The target is a DUF1667 domain-containing protein.

Target sequence: MSNCTVKDFYCTVCPSECHLTVTLDETGSVVSVAGNSCPRGERFGRQEATCPMRVLASTVRLEGAHTGEPLIPVRTREAIPLSLQAQAMDAIRKARVTAPVKMGDIVLANICDTGVDVVASCSAR

Starting nanobody binder, numbered sequentially along the chain: QLQLVESGGGLVQAGGSMRLSCAASRNLRIYDVGWHRQAPGKQRELVAKIILDNIDYADSVKGRFTISRDNTKNTVYLQMNSLKVEDTAVYYCAAENPVKFEDYWGQGTQVTVSS

Modelled complex:
């Protein structure tokens, strides 16, 4: 048991901001979650310790913009597993969009086979 | 709104095999997805769960049951082998969005294992 890992988080489920302590074994499996006031805090701690989820924000190549800007900001519509970030960036690096673009337009559908779209964060003429 | 529909349940003799399917209305890759079961008079229990590349099984089914997922068909499967009478239950497909704390359940499918 000498090789357990402890991770600390502040729960974002409610305004109480419980301090969670998550203990993992050598295989990365969750042994315990402490400090939660409710079952949702335990679920949050397990998820954050094993498969964190994030909205990815980046840029893609923009062609034909009136002002000549070469890039437009994009983001995933929903959070995706952080472990997919490198794969997602590969797809984003290869993507391009042609002006005009409206905020919310789909730039890449179904990023990394997640069912989540990458959308424009602003408009470009 | 995520919708889940189970199929494949029924009557099977002990020692037999059965495959359950759970059809989803969208891609499930951002969800914690799994199968639960509830025998009469008992609490619902986790059978198998899949999160990205990680699979976890209840001790009572390890080696006999296999969970899998086909993201192109938005479908989750539970292959059940070497079935025992104690596996008799209503089996539910469940998906959880851990960021939004949204839990989705199917209506369940009955599995009955006869001796």
């Amino acid at each position: 048991m000498s090789n357990c890992t402890v991770k600390d988080f502040y729960c974002t489920v409610c305004p109480s901001e419980c301090h969670l302590t998550v203990t993992l074994d050598e295989t990365g499996s969750v042994v315990s979650v402490a400090g939660n006031s409710c079952p949702r805090g335990e679920r949050f701690g397990r998820q954050e310790a094993t498969c964190p989820m994030r909205v990815l924000a980046s840029t893609v190549r923009l062609e034909g913009a009136h002002t000549g800007e070469p890039l437009i900001p994009v983001r995933t519509r929903e959070a995706i597993p952080l472990s997919l970030q490198a794969q997602a960036m590969d797809a984003i690096r290869k993507a391009r969009v042609t002006a005009p673009v409206k905020m919310g337009d789909i730039v890449l559908a179904n990023i990394c086979d997640t069912g989540v779209d990458v959308v424009a964060s602003c408009s470009a003429r | 709104q995520l919708q889940l529909v189970e199929s494949g349940g029924g009557l099977v003799q002990a020692g037999g095999s059965m495959r359950l399917s759970c059809a989803a209305s969208r891609n499930l890759r951002i969800y914690d997805v799994g199968w639960h079961r509830q025998a009469p008079g008992k609490q619902r229990e986790l059978v198998a769960k899949i999160i990205l590349d990680n699979i976890d099984y209840a001790d009572s089914v390890k080696g006999r049951f296999t969970i899998s997922r086909d993201n192109t068909k938005n479908t989750v499967y539970l292959q059940m082998n070497s079935l025992k009478v104690e596996d008799t239950a209503v089996y539910y497909c469940a998906a959880e969005n851990p960021v939004k704390f949204e839990d989705y359940w199917g209506q369940g499918t009955q599995v009955t294992v006869s001796s």

All structures and binding effects described here are computed predictions that only experiments could confirm.

## Step 1: Positions 29, 52 and 101

The Arg29Ser/Leu52Phe/Phe101Leu variant is predicted to be a far worse binder than the starting design, which remains the reference. In that design, binder Arg29 touches target Leu84 and Thr114 and hydrogen-bonds to the backbone of Cys112. Binder Leu52 rests on target Pro81, and binder Phe101 on target Val13, Arg40 and Arg43. The variant cannot be placed reliably on the target, so its contacts offer no explanation.

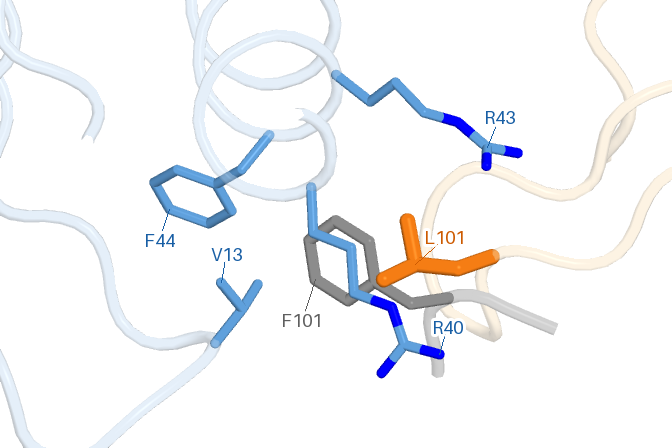
Phe101Leu is shown with the old side chain in gray, the new one in orange, and target Val13, Arg40, Arg43 and Phe44 in blue. Each close-up shows one of several predicted models, with close polar atoms joined by dashes; the text counts only contacts that most of the models share.

## Step 2: Position 51

Carrying Ile51Leu, the binder forms a stronger predicted interaction than the reference does. Both side chains at this CDR2 position lie against target Cys51, while binder Pro98 gains a contact with target Met53. Leucine branches one carbon farther from the backbone than isoleucine, which may let the loops settle more comfortably without changing their hydrophobicity. This variant becomes the reference.

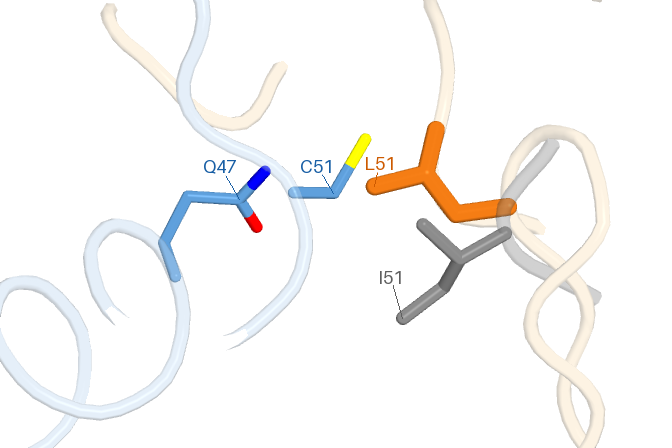
Ile51Leu is shown beside target Gln47 and Cys51.

## Step 3: Positions 29, 30 and 51

With Arg29Tyr, Ile30Met and Leu51Tyr, the complex is expected to form about as readily as with the reference. Binder Tyr29 keeps only target Thr114, binder Met30 exchanges target Glu78 for Ile80 and Pro81, and binder Tyr51 leaves target Cys51 to hydrogen-bond with Gln47. Elsewhere in the binder, Lys100 gains a salt bridge and Asp103 loses one. Gains and losses appear to cancel, and the reference stands.

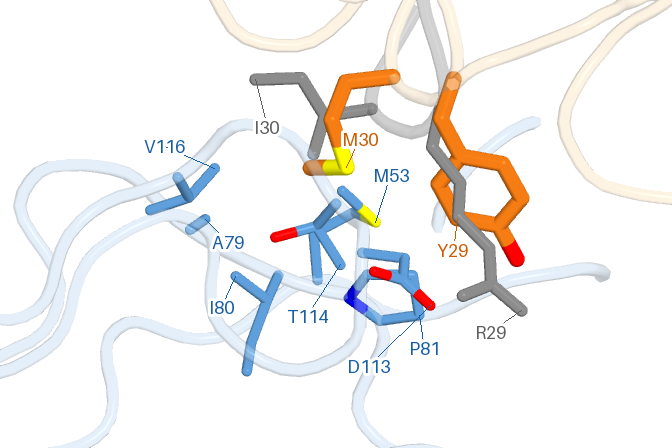
Ile30Met and Arg29Tyr appear with target Met53, Ile80, Pro81, Thr114 and Val116.

## Step 4: Positions 30, 52 and 101

In the prediction, the Ile30Val/Leu52Tyr/Phe101Leu variant looks like a much worse binder than the reference, and it is dropped. Binder Ile30 in CDR1 had contacted target Met53, Glu78, Thr114 and Val116, and binder Leu52 target Cys51 and Pro81. Valine might underfill the first site and tyrosine crowd the second, but with no dependable model, and position 101 also changed, this is conjecture.

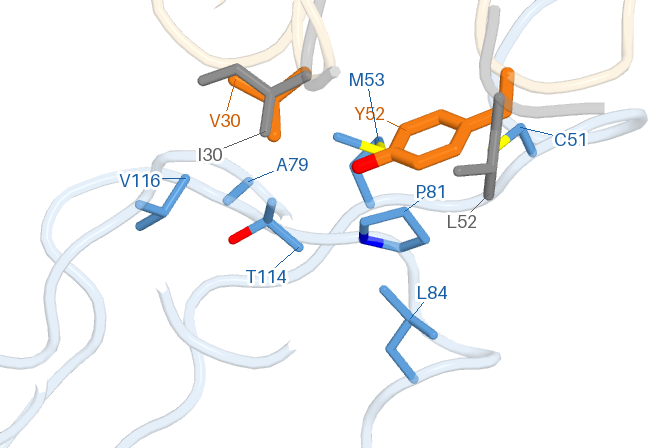
Ile30Val and Leu52Tyr are drawn among target Cys51, Met53, Pro81 and Val116.

## Step 5: Positions 51, 100 and 101

Carrying Leu51Ile, Lys100Arg and Phe101Gly, the binder has a far weaker computed interaction than the reference, which is kept. No convincing bound arrangement emerges. The mutations undo the favorable change of step 2, replace a lysine that only grazes target Glu78, and remove the ring lying against target Val13, Arg40 and Arg43. The reversion plausibly contributes, although the effects cannot be separated.

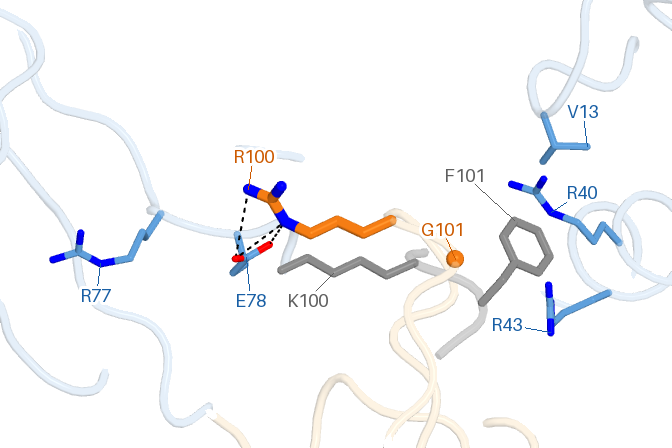
Phe101Gly and Lys100Arg are shown near target Val13, Arg40, Arg43 and Glu78.

## Step 6: Positions 52, 98 and 99

With Leu52Met, Pro98Leu and Val99Lys, the complex is predicted to form more readily, and this variant becomes the reference. Binder Met52 adds target Leu84 to its contacts with Cys51 and Pro81. In CDR3, where proline touched target Gln47 and Met53, binder Leu98 lies along target Arg40, Arg43, Phe44 and Gln47. Binder Lys99 keeps target Met53 and adds Ala79, despite approaching the positive charge of target Arg54.

The binder's salt bridges also shift: Arg26 and Asp103 lose theirs, while Lys100 pairs with target Glu78. Broader nonpolar packing may explain the gain, but the credit belongs to the mutations as a group.

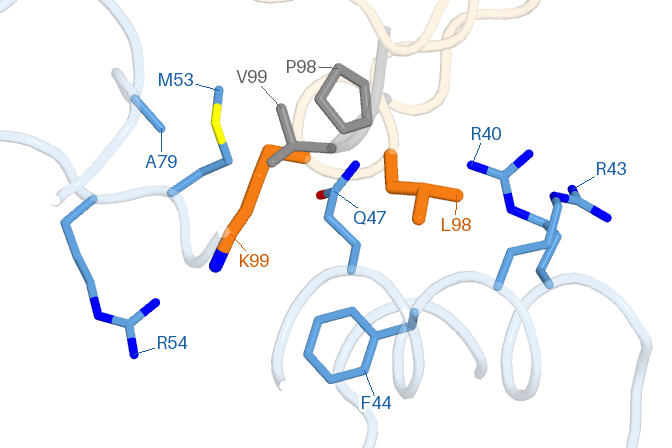
Pro98Leu and Val99Lys appear with target Arg40, Arg43, Phe44, Gln47, Met53 and Arg54.

## Step 7: Positions 29 and 51

The Arg29Lys/Leu51Ile variant is modelled as a far worse binder than the reference and is set aside. Lysine keeps the charge but may not reproduce arginine's hydrogen bond to target Cys112, while isoleucine alters the shape presented to target Gln47 and Cys51. There is no trustworthy complex in which to check either idea.

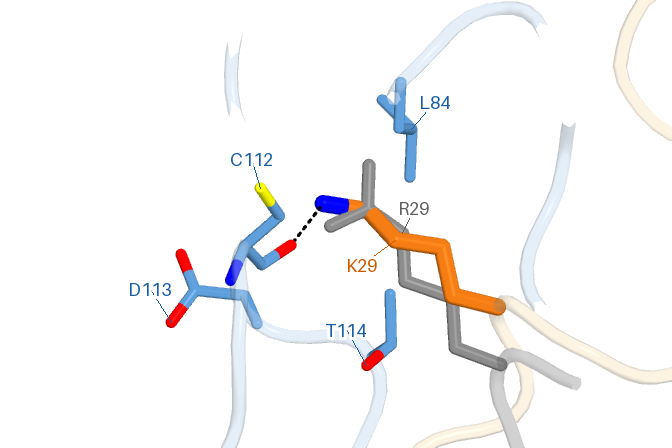
Arg29Lys is drawn beside target Leu84, Cys112, Asp113 and Thr114.

## Step 8: Positions 32 and 98

Carrying Asp32Tyr and Leu98Tyr, the binder is expected to interact much more weakly than the reference, so neither mutation is kept. Binder Asp32 scarcely reached target Gln47, whereas tyrosine rests against it and hydrogen-bonds to target Thr50. Binder Tyr98 retains target Arg43 and Gln47 but loses Arg40 and Phe44. Its larger, more polar side chain may fit this helical surface poorly, though either tyrosine could be responsible.

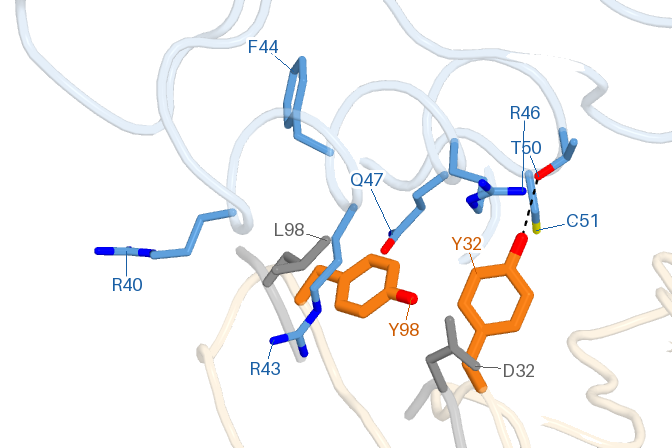
Leu98Tyr and Asp32Tyr are shown with target Arg40, Arg43, Phe44, Gln47 and Thr50.

## Step 9: Positions 27 and 98

With Asn27Gly and Leu98Phe, the modelled complex forms far less readily, leaving the reference unchanged. Binder Asn27 had hydrogen-bonded to the backbone and side chain of target Asp113 and lain against Thr114 and Gly115, a loop that glycine merely brushes. Binder Phe98 keeps leucine's partners and adds target Val13. The contacts therefore point toward the missing asparagine, without clearing phenylalanine.

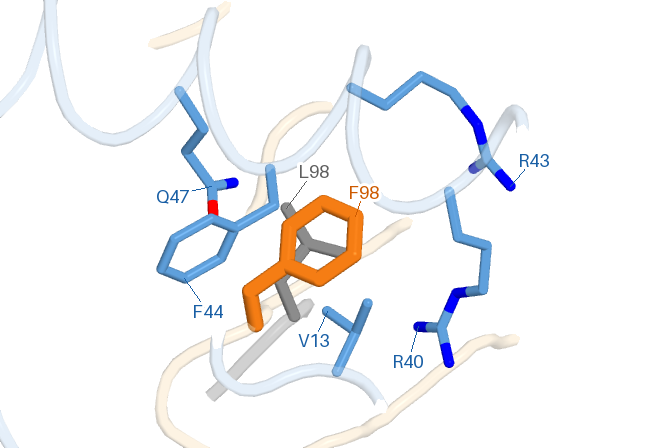
Leu98Phe appears among target Val13, Arg40, Arg43, Phe44 and Gln47.

## Step 10: Positions 29 and 101

The Arg29Leu/Phe101Gly variant is predicted to be a better binder than the reference and replaces it. Binder Leu29 keeps target Thr114 but gives up Leu84 and the hydrogen bond to Cys112. Binder Gly101 loses target Val13 and only skims Arg40, and binder Asn27 loses its bond to the side chain of target Asp113. These losses do not explain the improvement, but they show that a residue can make contacts and still be dispensable.

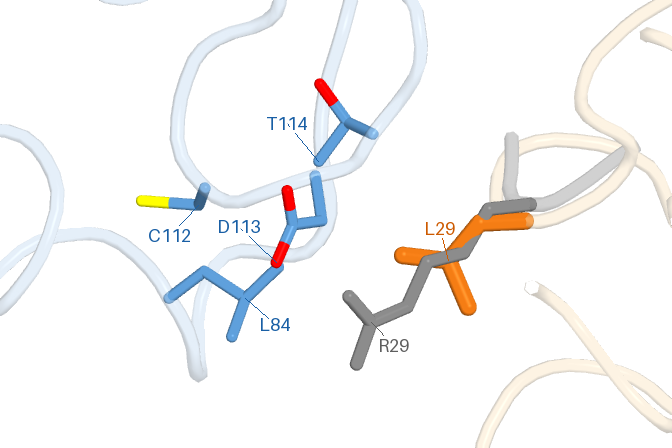
Arg29Leu is shown near target Leu84, Cys112, Asp113 and Thr114.

## Step 11: Positions 52 and 54

Carrying Met52Ile and Asn54Ile, the binder forms a much weaker predicted interaction than the reference, and both mutations are discarded. Binder Ile52 holds target Cys51 but no longer reaches Pro81 or Leu84. Binder Ile54, lacking an amide side chain, loses the hydrogen bond to the backbone of target Thr50 and touches Arg46 instead. Target Arg43 also switches its salt bridge from binder Glu96 to binder Asp32, suggesting that the disturbance spreads beyond CDR2.

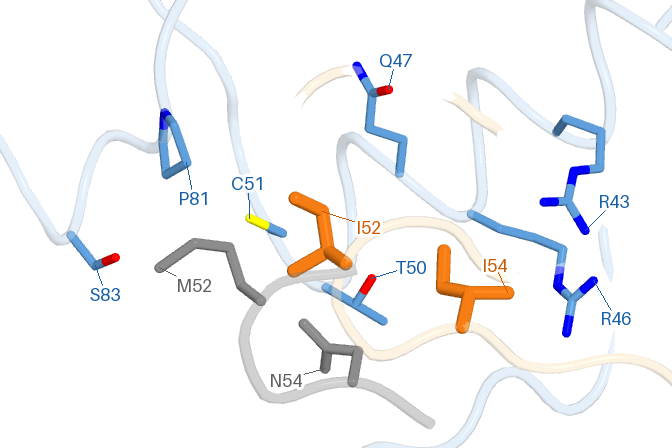
Met52Ile and Asn54Ile are drawn with target Arg46, Thr50, Cys51 and Pro81.

## Step 12: Position 27

With Asn27Gly alone, the complex is computed to form far less readily, so the reference stays. The hydrogen bond to the backbone of target Asp113 disappears, and contact with target Thr114 and Gly115 becomes marginal. Farther away, binder Leu51, Met52 and Asn54 also lose interactions, and new contacts elsewhere do not compensate. This isolates a mutation from step 9 and suggests that the asparagine helps position the whole binder.

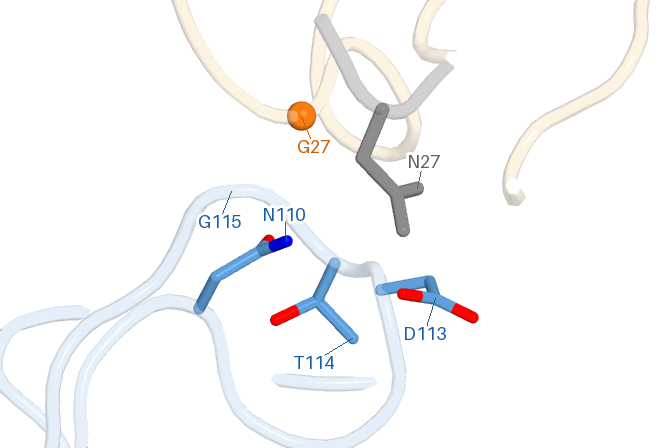
Asn27Gly appears beside target Asn110, Asp113, Thr114 and Gly115.

## Step 13: Positions 30, 51 and 98

As modelled, the Ile30Val/Leu51Asp/Leu98Gly variant looks like a far worse binder than the reference and is not retained. It shortens the side chain on target Met53 and Val116, puts a charge where leucine met target Gln47 and Cys51, and removes the side chain covering target Arg43 and Phe44. Lost hydrophobic packing is a reasonable inference, although the variant's placement is uncertain.

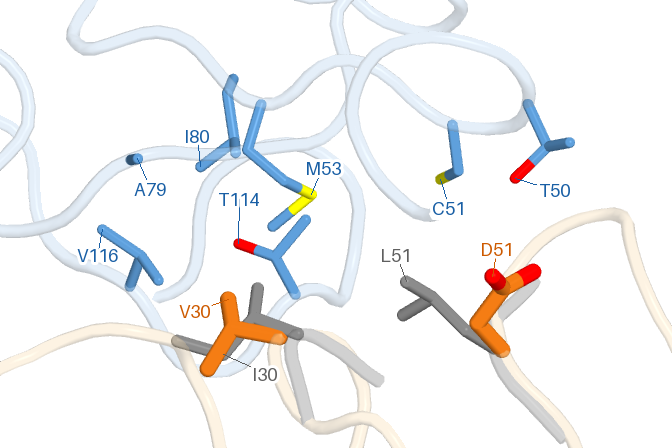
Ile30Val and Leu51Asp are overlaid on the reference's bound position, near target Cys51, Met53 and Val116.

## Step 14: Positions 27, 30 and 51

Carrying Asn27Arg, Ile30Thr and Leu51Ile, the binder has a far weaker expected interaction than the reference, which is retained. A long, charged side chain replaces the compact amide at target Asp113, a hydroxyl enters the site by target Met53 and Val116, and isoleucine returns beside target Cys51. Each could be costly, but no reliable structure distinguishes among them.

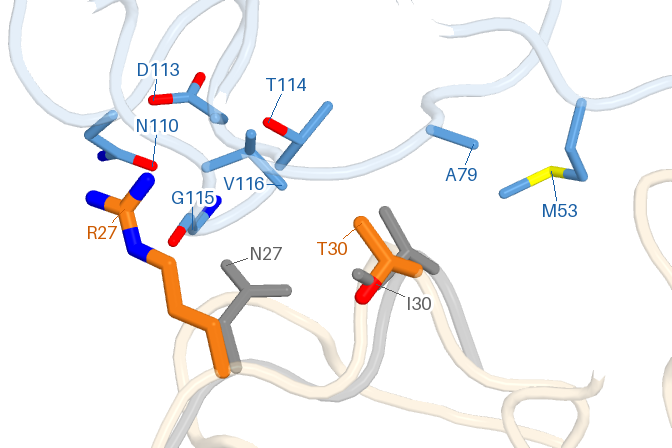
Ile30Thr and Asn27Arg are superimposed on the reference complex, with target Met53, Asp113, Thr114 and Val116.

## Step 15: Position 100

With Lys100Arg, the complex is predicted to form about as readily as before. Both side chains lie against target Glu78 and form a salt bridge with it, so a long, positively charged residue of either kind seems to serve. The reference keeps its lysine.

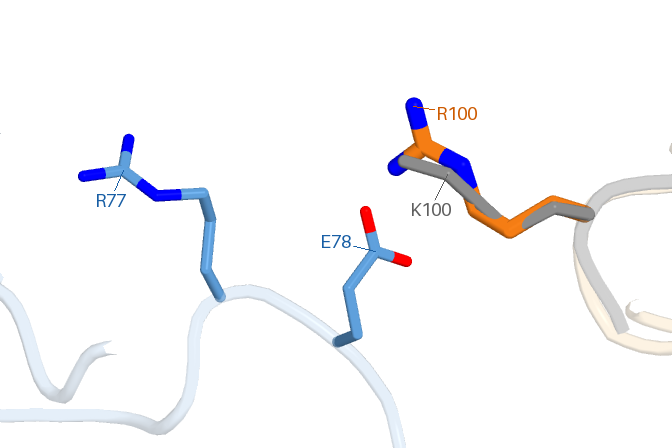
Lys100Arg is shown with target Arg77 and Glu78.

## Step 16: Positions 51 and 54

The Leu51Glu/Asn54Arg variant is computed to be a much worse binder than the reference and is dropped. Binder Leu51 had rested on target Gln47 and Cys51, and binder Asn54 had hydrogen-bonded to the backbone of target Thr50. Charged groups are costly to withdraw from water and may suit this uncharged patch poorly, though no credible bound structure is available to support that reading.

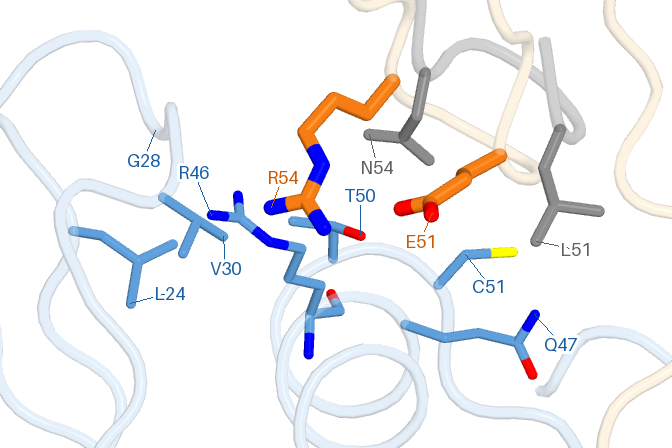
Asn54Arg and Leu51Glu are laid onto the reference complex, near target Arg46, Gln47, Thr50 and Cys51.

## What the predictions favor

The best design is the reference from step 10, carrying Arg29Leu, Ile51Leu, Leu52Met, Pro98Leu, Val99Lys and Phe101Gly. It is predicted to bind far better than the starting design, with moderate confidence in the modelled interface.

Final sequence: QLQLVESGGGLVQAGGSMRLSCAASRNLLIYDVGWHRQAPGKQRELVAKILMDNIDYADSVKGRFTISRDNTKNTVYLQMNSLKVEDTAVYYCAAENLKKGEDYWGQGTQVTVSS

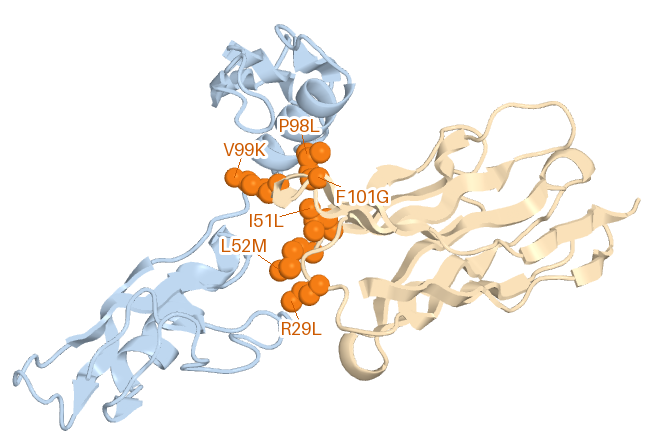
The final complex shows the target in pale blue and the binder in pale orange, with side chains that differ from the start as orange spheres.

The predictions favor a binder that combines hydrogen bonds to the target's backbone with well-fitted nonpolar side chains. Single mutations give the clearest support to binder Asn27, a compact amide at target Asp113, and binder Leu51, against target Gln47 and Cys51. Binder Asn54 and framework Asn71 add bonds to the backbones of target Thr50 and Asp113, respectively.

Evidence from combined mutations favors isoleucine at binder position 30 for target Met53 and Val116, methionine at 52 to reach target Pro81 and Leu84, and leucine at 98 for target Arg43 and Phe44. Binder Leu29 with Gly101 is preferred to the original pair, and binder Lys99 is accommodated on target Met53. Complementary charges complete the interface: binder Glu96 pairs with target Arg43, and lysine or arginine at binder position 100 with target Glu78.

The clearest thing to avoid is glycine at binder position 27, followed by isoleucine at 51. Acidic residues at 51, smaller residues at 30, replacements for Asn54, and aromatic residues at 52 or 98 also merit caution, although each appears only alongside other mutations in variants predicted to bind much more weakly.